# Reshaping an antibody interface on QueD

The target is QueD, a putative 6-carboxy-5,6,7,8-tetrahydropterin synthase from Pyrococcus abyssi, and the binder is an antibody Fv.

Target sequence: MKRVVSIKRRIYWTKEFDSSHFLELEYESKCRRLHGHTYRVEVEIEGEPNEHGMIFDFNHLSELIKTLDHKVIVSEKWVRYEEGYVLIEKNDKLLKLPRSEVVVIDKPNVTAEYIAEWISERILENAGENVREIRVRVWEDPRSYAEITLTLKPQGS

Starting Fv: VH: QVQLVESGGGVVQPGRSLRLSCTASGFTFSSYRMHWVRQAPAKGLEWVATISYDGSNKQYADSVKGRFTFSRDNSQDTLYLQLNSLRPEDTAVYYCAKVHYSGEWYFDYWGQGTMVTVSS VL: AIRMTQSPSSFSASTGDRVTITCRASQGISSYVAWYQQKSGKAPKFLIYKASTLQSGVPSRFSGSGSGTDFTLTINSLQSEDFATYYCQQYYSYPLTFGQGTRVEIT

Predicted complex (target, then binder):
């Protein structure tokens, strides 16, 4: 113990999910069309064990990602709601889908960056004061990812 | 502490206009969809309108569509509801309400309300 | 629009009583129901979401149940501060709609 300067504790978790989306872009791009990815999410959380000996409950991460799986992810900007349906109007598309098949996010676009940010916010909403850092990576394919890191203020600062 | 404070209510004649405001504090206002809900005297709650986090997407109850306009100013953490062509049935306390989580459609915080009375 | 019908519209009760309020939707709405408490002259207070999940800080004597079309709010041991009007709200689809309210009065 006397030779140890500090202890840093971190957990890692990963899962894949399948979703469809499209991007709002000012220029022509295939990404403006509805299309799918097998996303991979990597989550790292740094902190101290809570009263149950966990930094963060992995079951919460699993349940969160399950809500995205096999869904169409859209921006709140593009939607209207009718009778248990989500109406999506953007990029010359008009889609009417059951509410249960759509995830509406409060981001201006559905890029990997914004998906990662949205996921990080959902994790933060369930993080105790024992959590110091949340890092989320979202891979759209095997070669590229977007990363969001939330650094949390210490208690009393 | 989340706070929502409505203002701009009053007594007006049918056919006139009012502008309601709601100021917000204690949360990241620009990240949340916001709503107006009204309650006629001694009656239940009626949803009126919703606005997306950036103001770009809006929906209205059929009873007010075409007459009411919802907007927001995220630099001042303020909502506005323009009430045009007011009718006696628009008489109510008007509440602004915050959604609980992003992407949810129920309300964890409500303002105290502002009273609108439409009578001749 | 989805109609939410509450029953009863009012009743009298004493402290310590078990109170049950029902809410019926005109169509299936899964578990997309929230419950609110409103005291005279005040704004609604949020109690329950997803039919059965209590908001943080709500006393454990409150509980919610149901799925599909039939939903229930239960107060297991009524306290003096629980005399109020209670509303259910569906959030399955727009327009968002509320039950007409159930007034719980002191005997």
């Amino acid at each position: 113990m006397k030779r140890v300067v500090s202890i840093k504790r971190r957990i890692y978790w990963t899962k894949e999910f399948d979703s469809s989306h499209f991007l709002e872009l000012e220029y022509e791009s295939k990404c403006r069309r509805l299309h799918g990815h097998t996303y991979r999410v990597e989550v790292e959380i740094e902190g101290e064990p809570n009263e149950h000996g966990m930094i963060f409950d992995f079951n919460h991460l699993s349940e969160l990602i399950k809500t995205l799986d096999h869904k169409v992810i859209v921006s709140e900007k593009w939607v209207r709601y009718e009778e248990g349906y989500v109406l999506i109007e953007k990029n010359d598309k008009l889609l009417k889908l059951p509410r249960s098949e759509v995830v509406v996010i409060d981001k201006p676009n559905v890029t990997a960056e914004y998906i990662a940010e949205w996921i990080s916010e959902r994790i933060l909403e369930n993080a105790g004061e024992n959590v110091r850092e949340i890092r989320v990576r979202v891979w759209e394919d095997p070669r590229s990812y977007a990363e969001i890191t939330l650094t949390l203020k210490p208690q009393g600062s | 502490q989340v706070q929502l404070v409505e203002s701009g209510g009053g007594v007006v004649q049918p056919g006139r206009s009012l502008r309601l405001s709601c100021t917000a504090s204690g949360f990241t206002f620009s990240s949340y969809r916001m709503h107006w809900v009204r309650q006629a005297p001694a009656k239940g709650l009626e949803w009126v309108a919703t606005i997306s986090y950036d103001g770009s997407n809006k929906q209205y109850a059929d009873s007010v569509k075409g007459r009411f306009t919802f907007s927001r100013d995220n630099s001042q953490d303020t909502l506005y509801l323009q009430l045009n062509s007011l009718r006696p049935e628009d008489t109510a306390v008007y509440y602004c309400a915050k959604v609980h989580y992003s992407g949810e459609w129920y309300f964890d915080y409500w303002g105290q309300g502002t009273m609108v009375t439409v009578s001749s | 629009a989805i109609r939410m019908t509450q029953s009863p519209s009012s009743f009298s009760a004493s402290t310590g009583d078990r109170v049950t309020i029902t809410c019926r939707a005109s169509q299936g709405i899964s578990s997309y129901v929230a419950w609110y408490q409103q005291k005279s002259g005040k704004a609604p207070k949020f109690l329950i979401y997803k039919a059965s999940t209590l908001q943080s800080g709500v006393p454990s004597r409150f509980s919610g149940s149901g799925s599909g079309t039939d939903f229930t709010l239960t107060i297991n041991s009524l306290q003096s501060e629980d005399f109020a009007t209670y509303y259910c709200q569906q959030y399955y689809s727009y327009p968002l709609t509320f039950g007409q309210g159930t007034r719980v009065e002191i005997t």

The site combines charged helical residues (Glu76, Lys77, Arg99, Glu121, Arg122, Glu125), more hydrophobic strand residues (Val79, Tyr81, Val102 to Val104) and a loop stretch from Asp106 to Pro108. Binder residues carry the label VH or VL, and unlabelled residues belong to the target. Numbering runs sequentially along each chain.

None of these antibodies has been made or assayed, so every structure and effect on binding is a prediction. Each variant is compared with the parent, the best design up to that point.

## The VH loops and their neighbours

The first variant makes the replacement VH Tyr53→Trp in CDR-H2. The starting Fv cannot be placed reliably on the target, so the tyrosine's contacts are unknown. The change is expected to help greatly, and this variant becomes the parent. The tryptophan hydrogen-bonds to Glu76 and lies against Glu76, Lys77, Asp106, Lys107 and Pro108. Its broad indole probably suits this spot because it can cover proline and the hydrocarbon parts of charged side chains while donating a hydrogen bond.

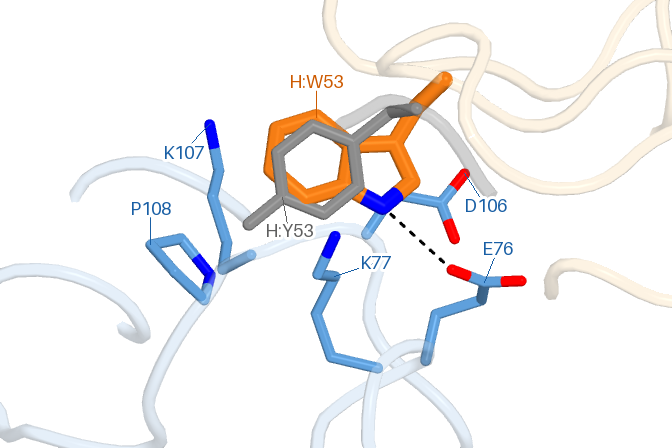
VH Tyr53→Trp, with the old side chain in gray, the new one in orange, and target Glu76, Lys77, Asp106, Lys107 and Pro108 in blue. In every panel, a dashed line is a polar contact in that particular model; the text follows the consensus of the predictions, so the two can differ.

Next come VH Trp53→Tyr, VH His100→Tyr and VH Trp105→Ser together. In the parent, VH Trp53 spans the patch just described, VH His100 has no stable contact, and VH Trp105 rests on Tyr81 and Arg99. This combination is expected to hurt badly. The Fv no longer has a reliable placement. Losing both indole surfaces is a plausible cause, though no single replacement can be blamed.

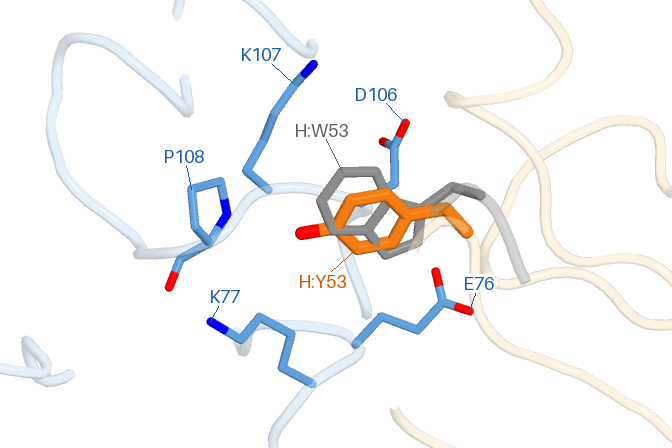
VH Trp53→Tyr beside target Glu76, Lys77 and Asp106 to Pro108.

Another variant combines VH Trp53→Tyr and VH His100→Tyr with VH Val99→Glu, replacing a CDR-H3 valine that has no lasting target contact. It is expected to hurt, and the parent stays. VH Tyr53 keeps much of the packing but loses Pro108 and the hydrogen bond to Glu76. VH Glu99 finds no partner and VH Tyr100 only grazes Arg122 and Glu125, so neither appears to repay the loss.

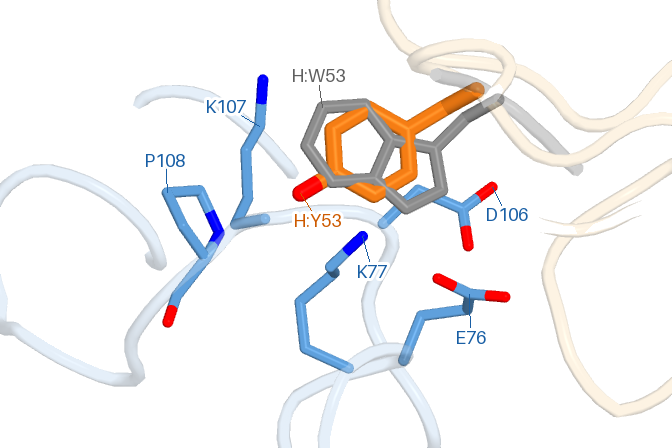
VH Trp53→Tyr among target Glu76, Lys77, Asp106, Lys107 and Pro108.

VH Trp53→Tyr and VH His100→Tyr are then joined by VH Ser31→Asn in CDR-H1. The serine hydrogen-bonds to Lys107 and Glu121, and through its backbone to Arg122. Together these are expected to hurt. VH Asn31 keeps the bonds to Lys107 and Glu121 but not Arg122, while VH Tyr100 leans on Arg122 and Glu125. VH Tyr53 packs only against Glu76, Asp106 and Lys107, a smaller footprint that may contribute to the decline.

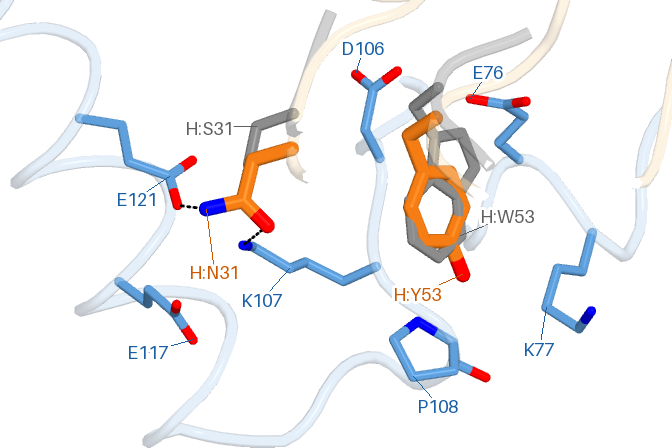
VH Trp53→Tyr and VH Ser31→Asn, with target residues including Glu76, Lys107, Glu117 and Glu121.

The following variant pairs VH Trp53→Tyr and VH His100→Tyr with VL Tyr94→Trp, at a CDR-L3 position without a persistent contact. It is expected to make little difference and is not kept. VH Tyr53 again covers less surface, while VH Tyr100 packs against Arg122 and Glu125 and bonds to Arg122 through its backbone. VL Trp94 engages nothing consistently, so the contacts do not clearly explain why this set breaks even.

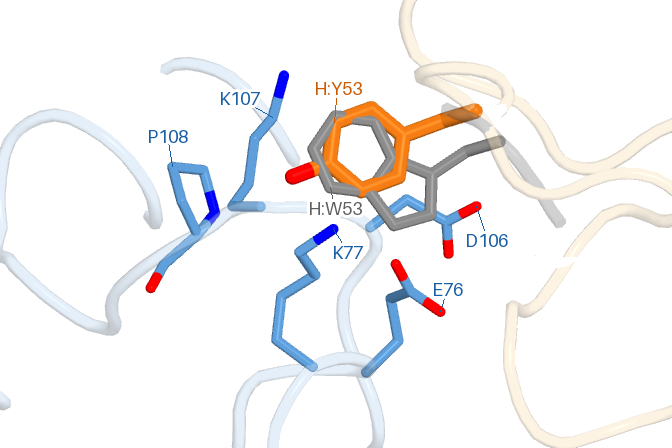
VH Trp53→Tyr facing target Glu76, Lys77 and Asp106 to Pro108.

## Around target Glu76 and Glu83

VH Asn57→Lys alters a CDR-H2 residue that only brushes Glu76. The replacement is expected to help slightly and is carried forward. The lysine packs along Glu76, forms a salt bridge with it, and hydrogen-bonds to the backbone of Glu76 and Val79. Its length and positive charge probably let it engage groups that asparagine cannot. A bond from VH Ser56 to Lys77 disappears, which may limit the gain.

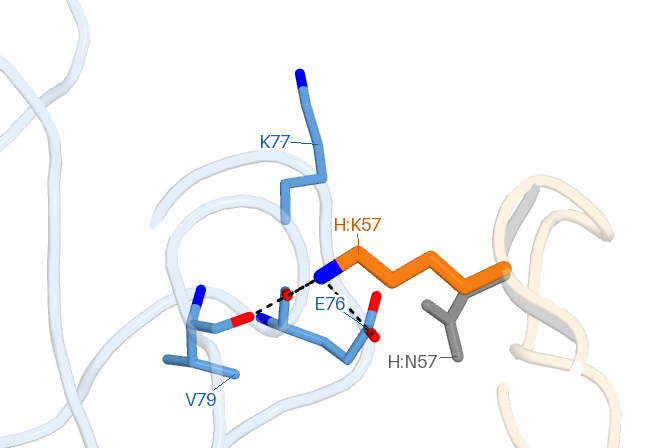
VH Asn57→Lys near target Glu76, Lys77 and Val79.

On this parent, VH Lys57→Asn exchanges the salt-bridging lysine, and VH His100→Tyr exchanges a histidine with no stable contact. The pair is expected to hurt slightly. VH Asn57 has no lasting hold on the target, while VH Tyr100 again meets Arg122 and Glu125. Since the decline mirrors the earlier gain from lysine, the tyrosine seems to add little despite its contacts.

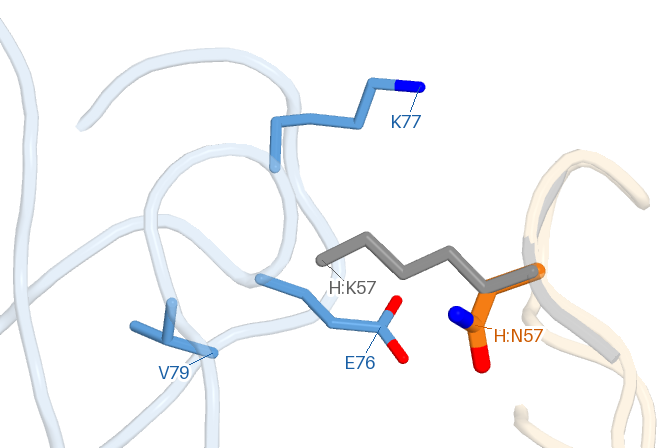
VH Lys57→Asn near target Glu76, Lys77 and Val79.

Now VH Trp53→Tyr accompanies VL Gln27→Arg in CDR-L1. The tryptophan bridges Glu76 and the Pro108 loop, and the glutamine just reaches Glu83. Predicted binding is about unchanged, and the parent stays. VL Arg27 forms a salt bridge with Glu83, which may offset what VH Tyr53 gives up at Glu76, Lys77 and Pro108.

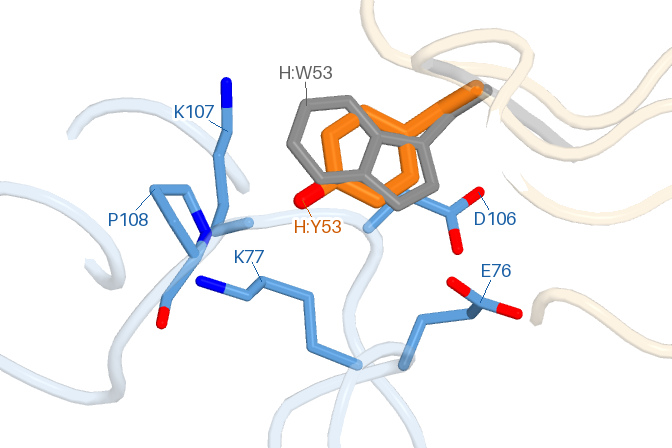
VH Trp53→Tyr with target Glu76, Lys77, Asp106, Lys107 and Pro108.

VH Trp53→Ser and VH Lys57→Asn, both at residues that hydrogen-bond to Glu76, are next combined with VH His100→Tyr. The set is expected to hurt severely. VH Ser53 still hydrogen-bonds to Glu76, but the ring's packing is gone, as is the VH Lys57 salt bridge. The other two replacements cost only a little without the serine, so most of the damage traces to VH position 53. A hydrogen bond apparently cannot substitute for aromatic surface here.

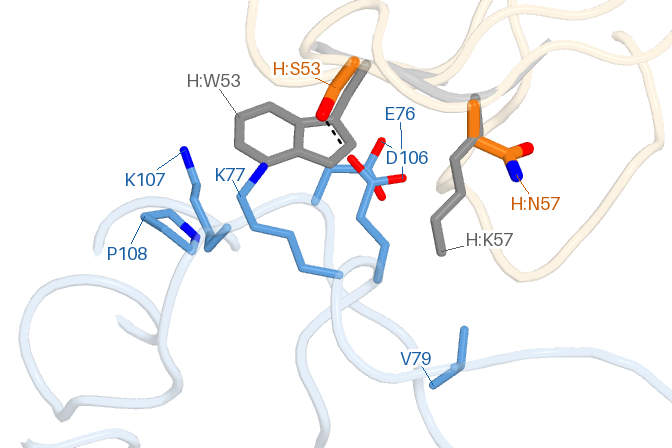
VH Trp53→Ser and VH Lys57→Asn, with target Glu76, Lys77, Val79 and Asp106 to Pro108.

## CDR-H3 and the target strands

The next variant carries VH Trp53→Tyr, VH Gly103→Asn and VL Gln27→Lys. The tryptophan covers its usual patch, the glycine has no regular partner, and the glutamine skims Glu83. The net effect is expected to be neutral, leaving the parent in place. VH Asn103 fits against Tyr81 and Val104 and hydrogen-bonds to the Val102 backbone, while VL Lys27 forms a salt bridge with Glu83. These gains may be balanced by the smaller ring at VH position 53 and by VH Tyr101 losing Arg122.

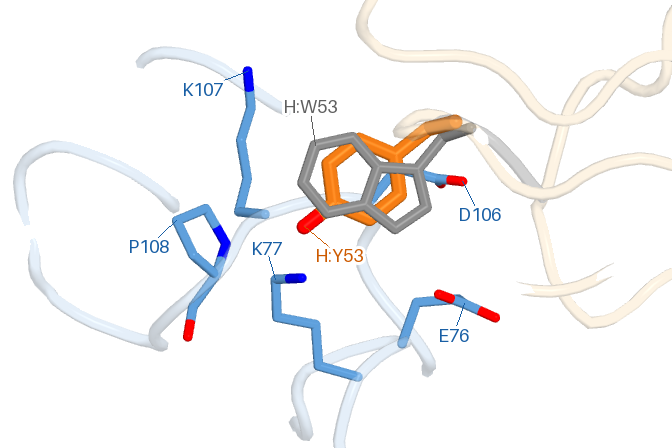
VH Trp53→Tyr alongside target Glu76, Lys77 and Asp106 to Pro108.

VH Trp53→Tyr and VH Gly103→Asn are also tried with VH Thr28→Val, where the CDR-H1 threonine rests on Glu121. This is expected neither to help nor to hurt appreciably, and it is not kept. VH Val28 simply preserves the Glu121 contact. VH Asn103 repeats its strand contacts and adds a bond from its backbone to Arg99, perhaps compensating for the reduced reach of VH Tyr53.

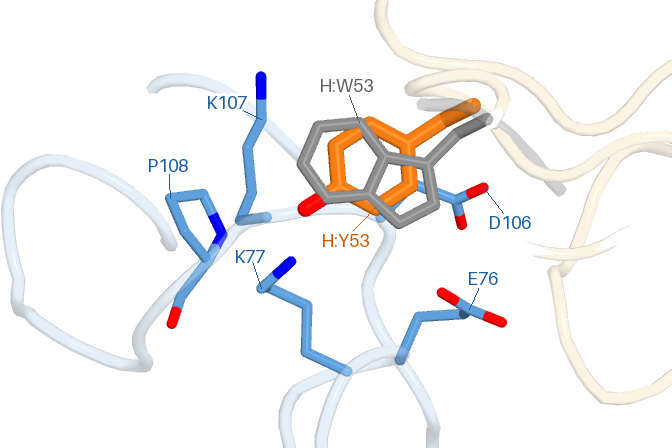
VH Trp53→Tyr shown with target Glu76, Lys77, Asp106, Lys107 and Pro108.

Another combination is VH Thr28→Ile, VH Gly103→Asn and VL Gln27→Lys, replacing the threonine on Glu121, the unengaged glycine and the glutamine near Glu83. It is expected to help slightly, and all three replacements enter the parent. VH Ile28 reaches Leu124 as well as Glu121, a natural hydrophobic pairing. VH Asn103 engages the strands and Arg99, and VL Lys27 pairs with Glu83. Adding these contacts while retaining VH Trp53 probably explains the gain, but the individual shares are unknown.

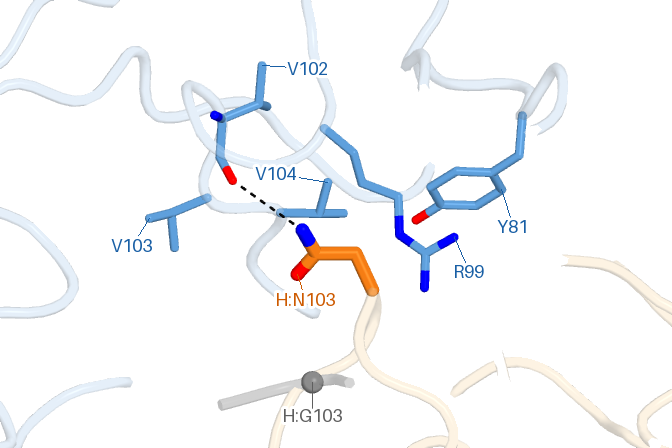
VH Gly103→Asn, with the old binder laid onto the new pose, beside target Tyr81, Arg99 and Val102 to Val104.

## CDR-H1 and the target helices

VH Arg33→Asn changes a residue that forms a salt bridge with Glu76. On its own, it is expected to hurt, so the arginine stays. The asparagine makes only glancing contact with Asp106, and VH Trp53 slips off Pro108. The long, positive side chain likely matters both for matching Glu76 and for keeping the tryptophan seated.

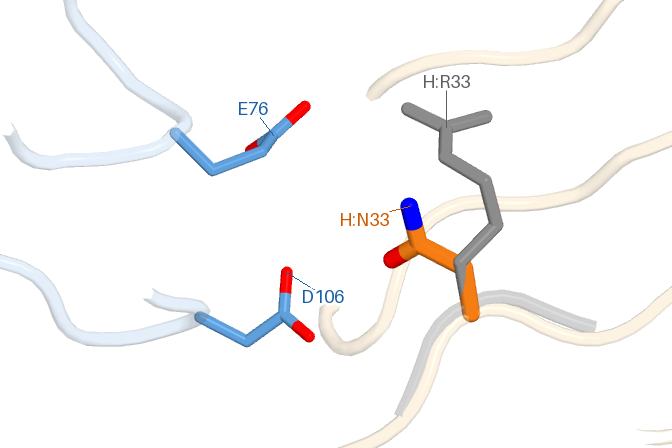
VH Arg33→Asn near target Glu76 and Asp106.

A broader CDR-H1 variant combines VH Ile28→Val, VH Tyr32→Arg and VH Arg33→Tyr. In the parent, VH Ile28 touches Glu121 and Leu124, VH Tyr32 bonds to the Glu121 backbone and lies on Arg122 and Glu125, and VH Arg33 pairs with Glu76. The trio is expected to hurt. VH Val28 loses Leu124, and VH Arg32 gains a salt bridge to Glu125 but sits close to the positive Arg122. VH Tyr33 packs against and hydrogen-bonds to Glu76 without matching its charge. Any of these could contribute.

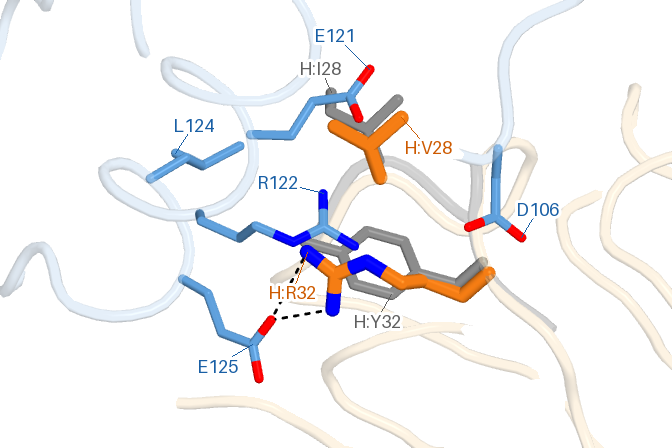
VH Tyr32→Arg and VH Ile28→Val, with target Asp106, Glu121, Arg122, Leu124 and Glu125.

## The whole interface

The best design carries VH Thr28→Ile, VH Tyr53→Trp, VH Asn57→Lys, VH Gly103→Asn and VL Gln27→Lys. It is predicted to bind far better than the start, with a confidently modelled interface.

Final Fv: VH: QVQLVESGGGVVQPGRSLRLSCTASGFIFSSYRMHWVRQAPAKGLEWVATISWDGSKKQYADSVKGRFTFSRDNSQDTLYLQLNSLRPEDTAVYYCAKVHYSNEWYFDYWGQGTMVTVSS VL: AIRMTQSPSSFSASTGDRVTITCRASKGISSYVAWYQQKSGKAPKFLIYKASTLQSGVPSRFSGSGSGTDFTLTINSLQSEDFATYYCQQYYSYPLTFGQGTRVEIT

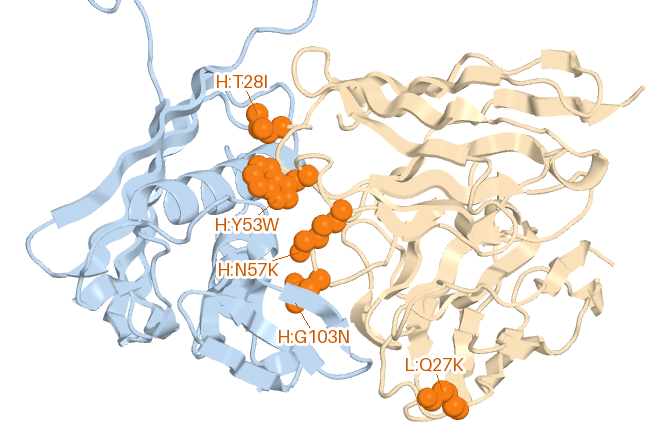
The final complex, with the target in pale blue, the binder in pale orange, and side chains that differ from the start as orange spheres.

Above all, the predictions favor a large aromatic at VH position 53, preferably tryptophan, spanning Glu76 and the loop from Asp106 to Pro108. Around it they favor long positive side chains, VH Arg33 and VH Lys57, paired with Glu76. VH Tyr32 on Arg122 and Glu125 and VH Trp105 on Tyr81 and Arg99 also look worth keeping, though neither is varied alone. A smaller, shared benefit comes from hydrophobic VH Ile28 near Leu124, the VH Asn103 amide at the Val102 backbone, and positive VL Lys27 near Glu83.

The predictions disfavor a small residue at VH position 53 and the removal of positive charge beside Glu76. Tyrosine at that VH position at best breaks even when other replacements accompany it. More tentatively, they argue against placing a positive side chain beside Arg122, even where Glu125 offers a salt bridge.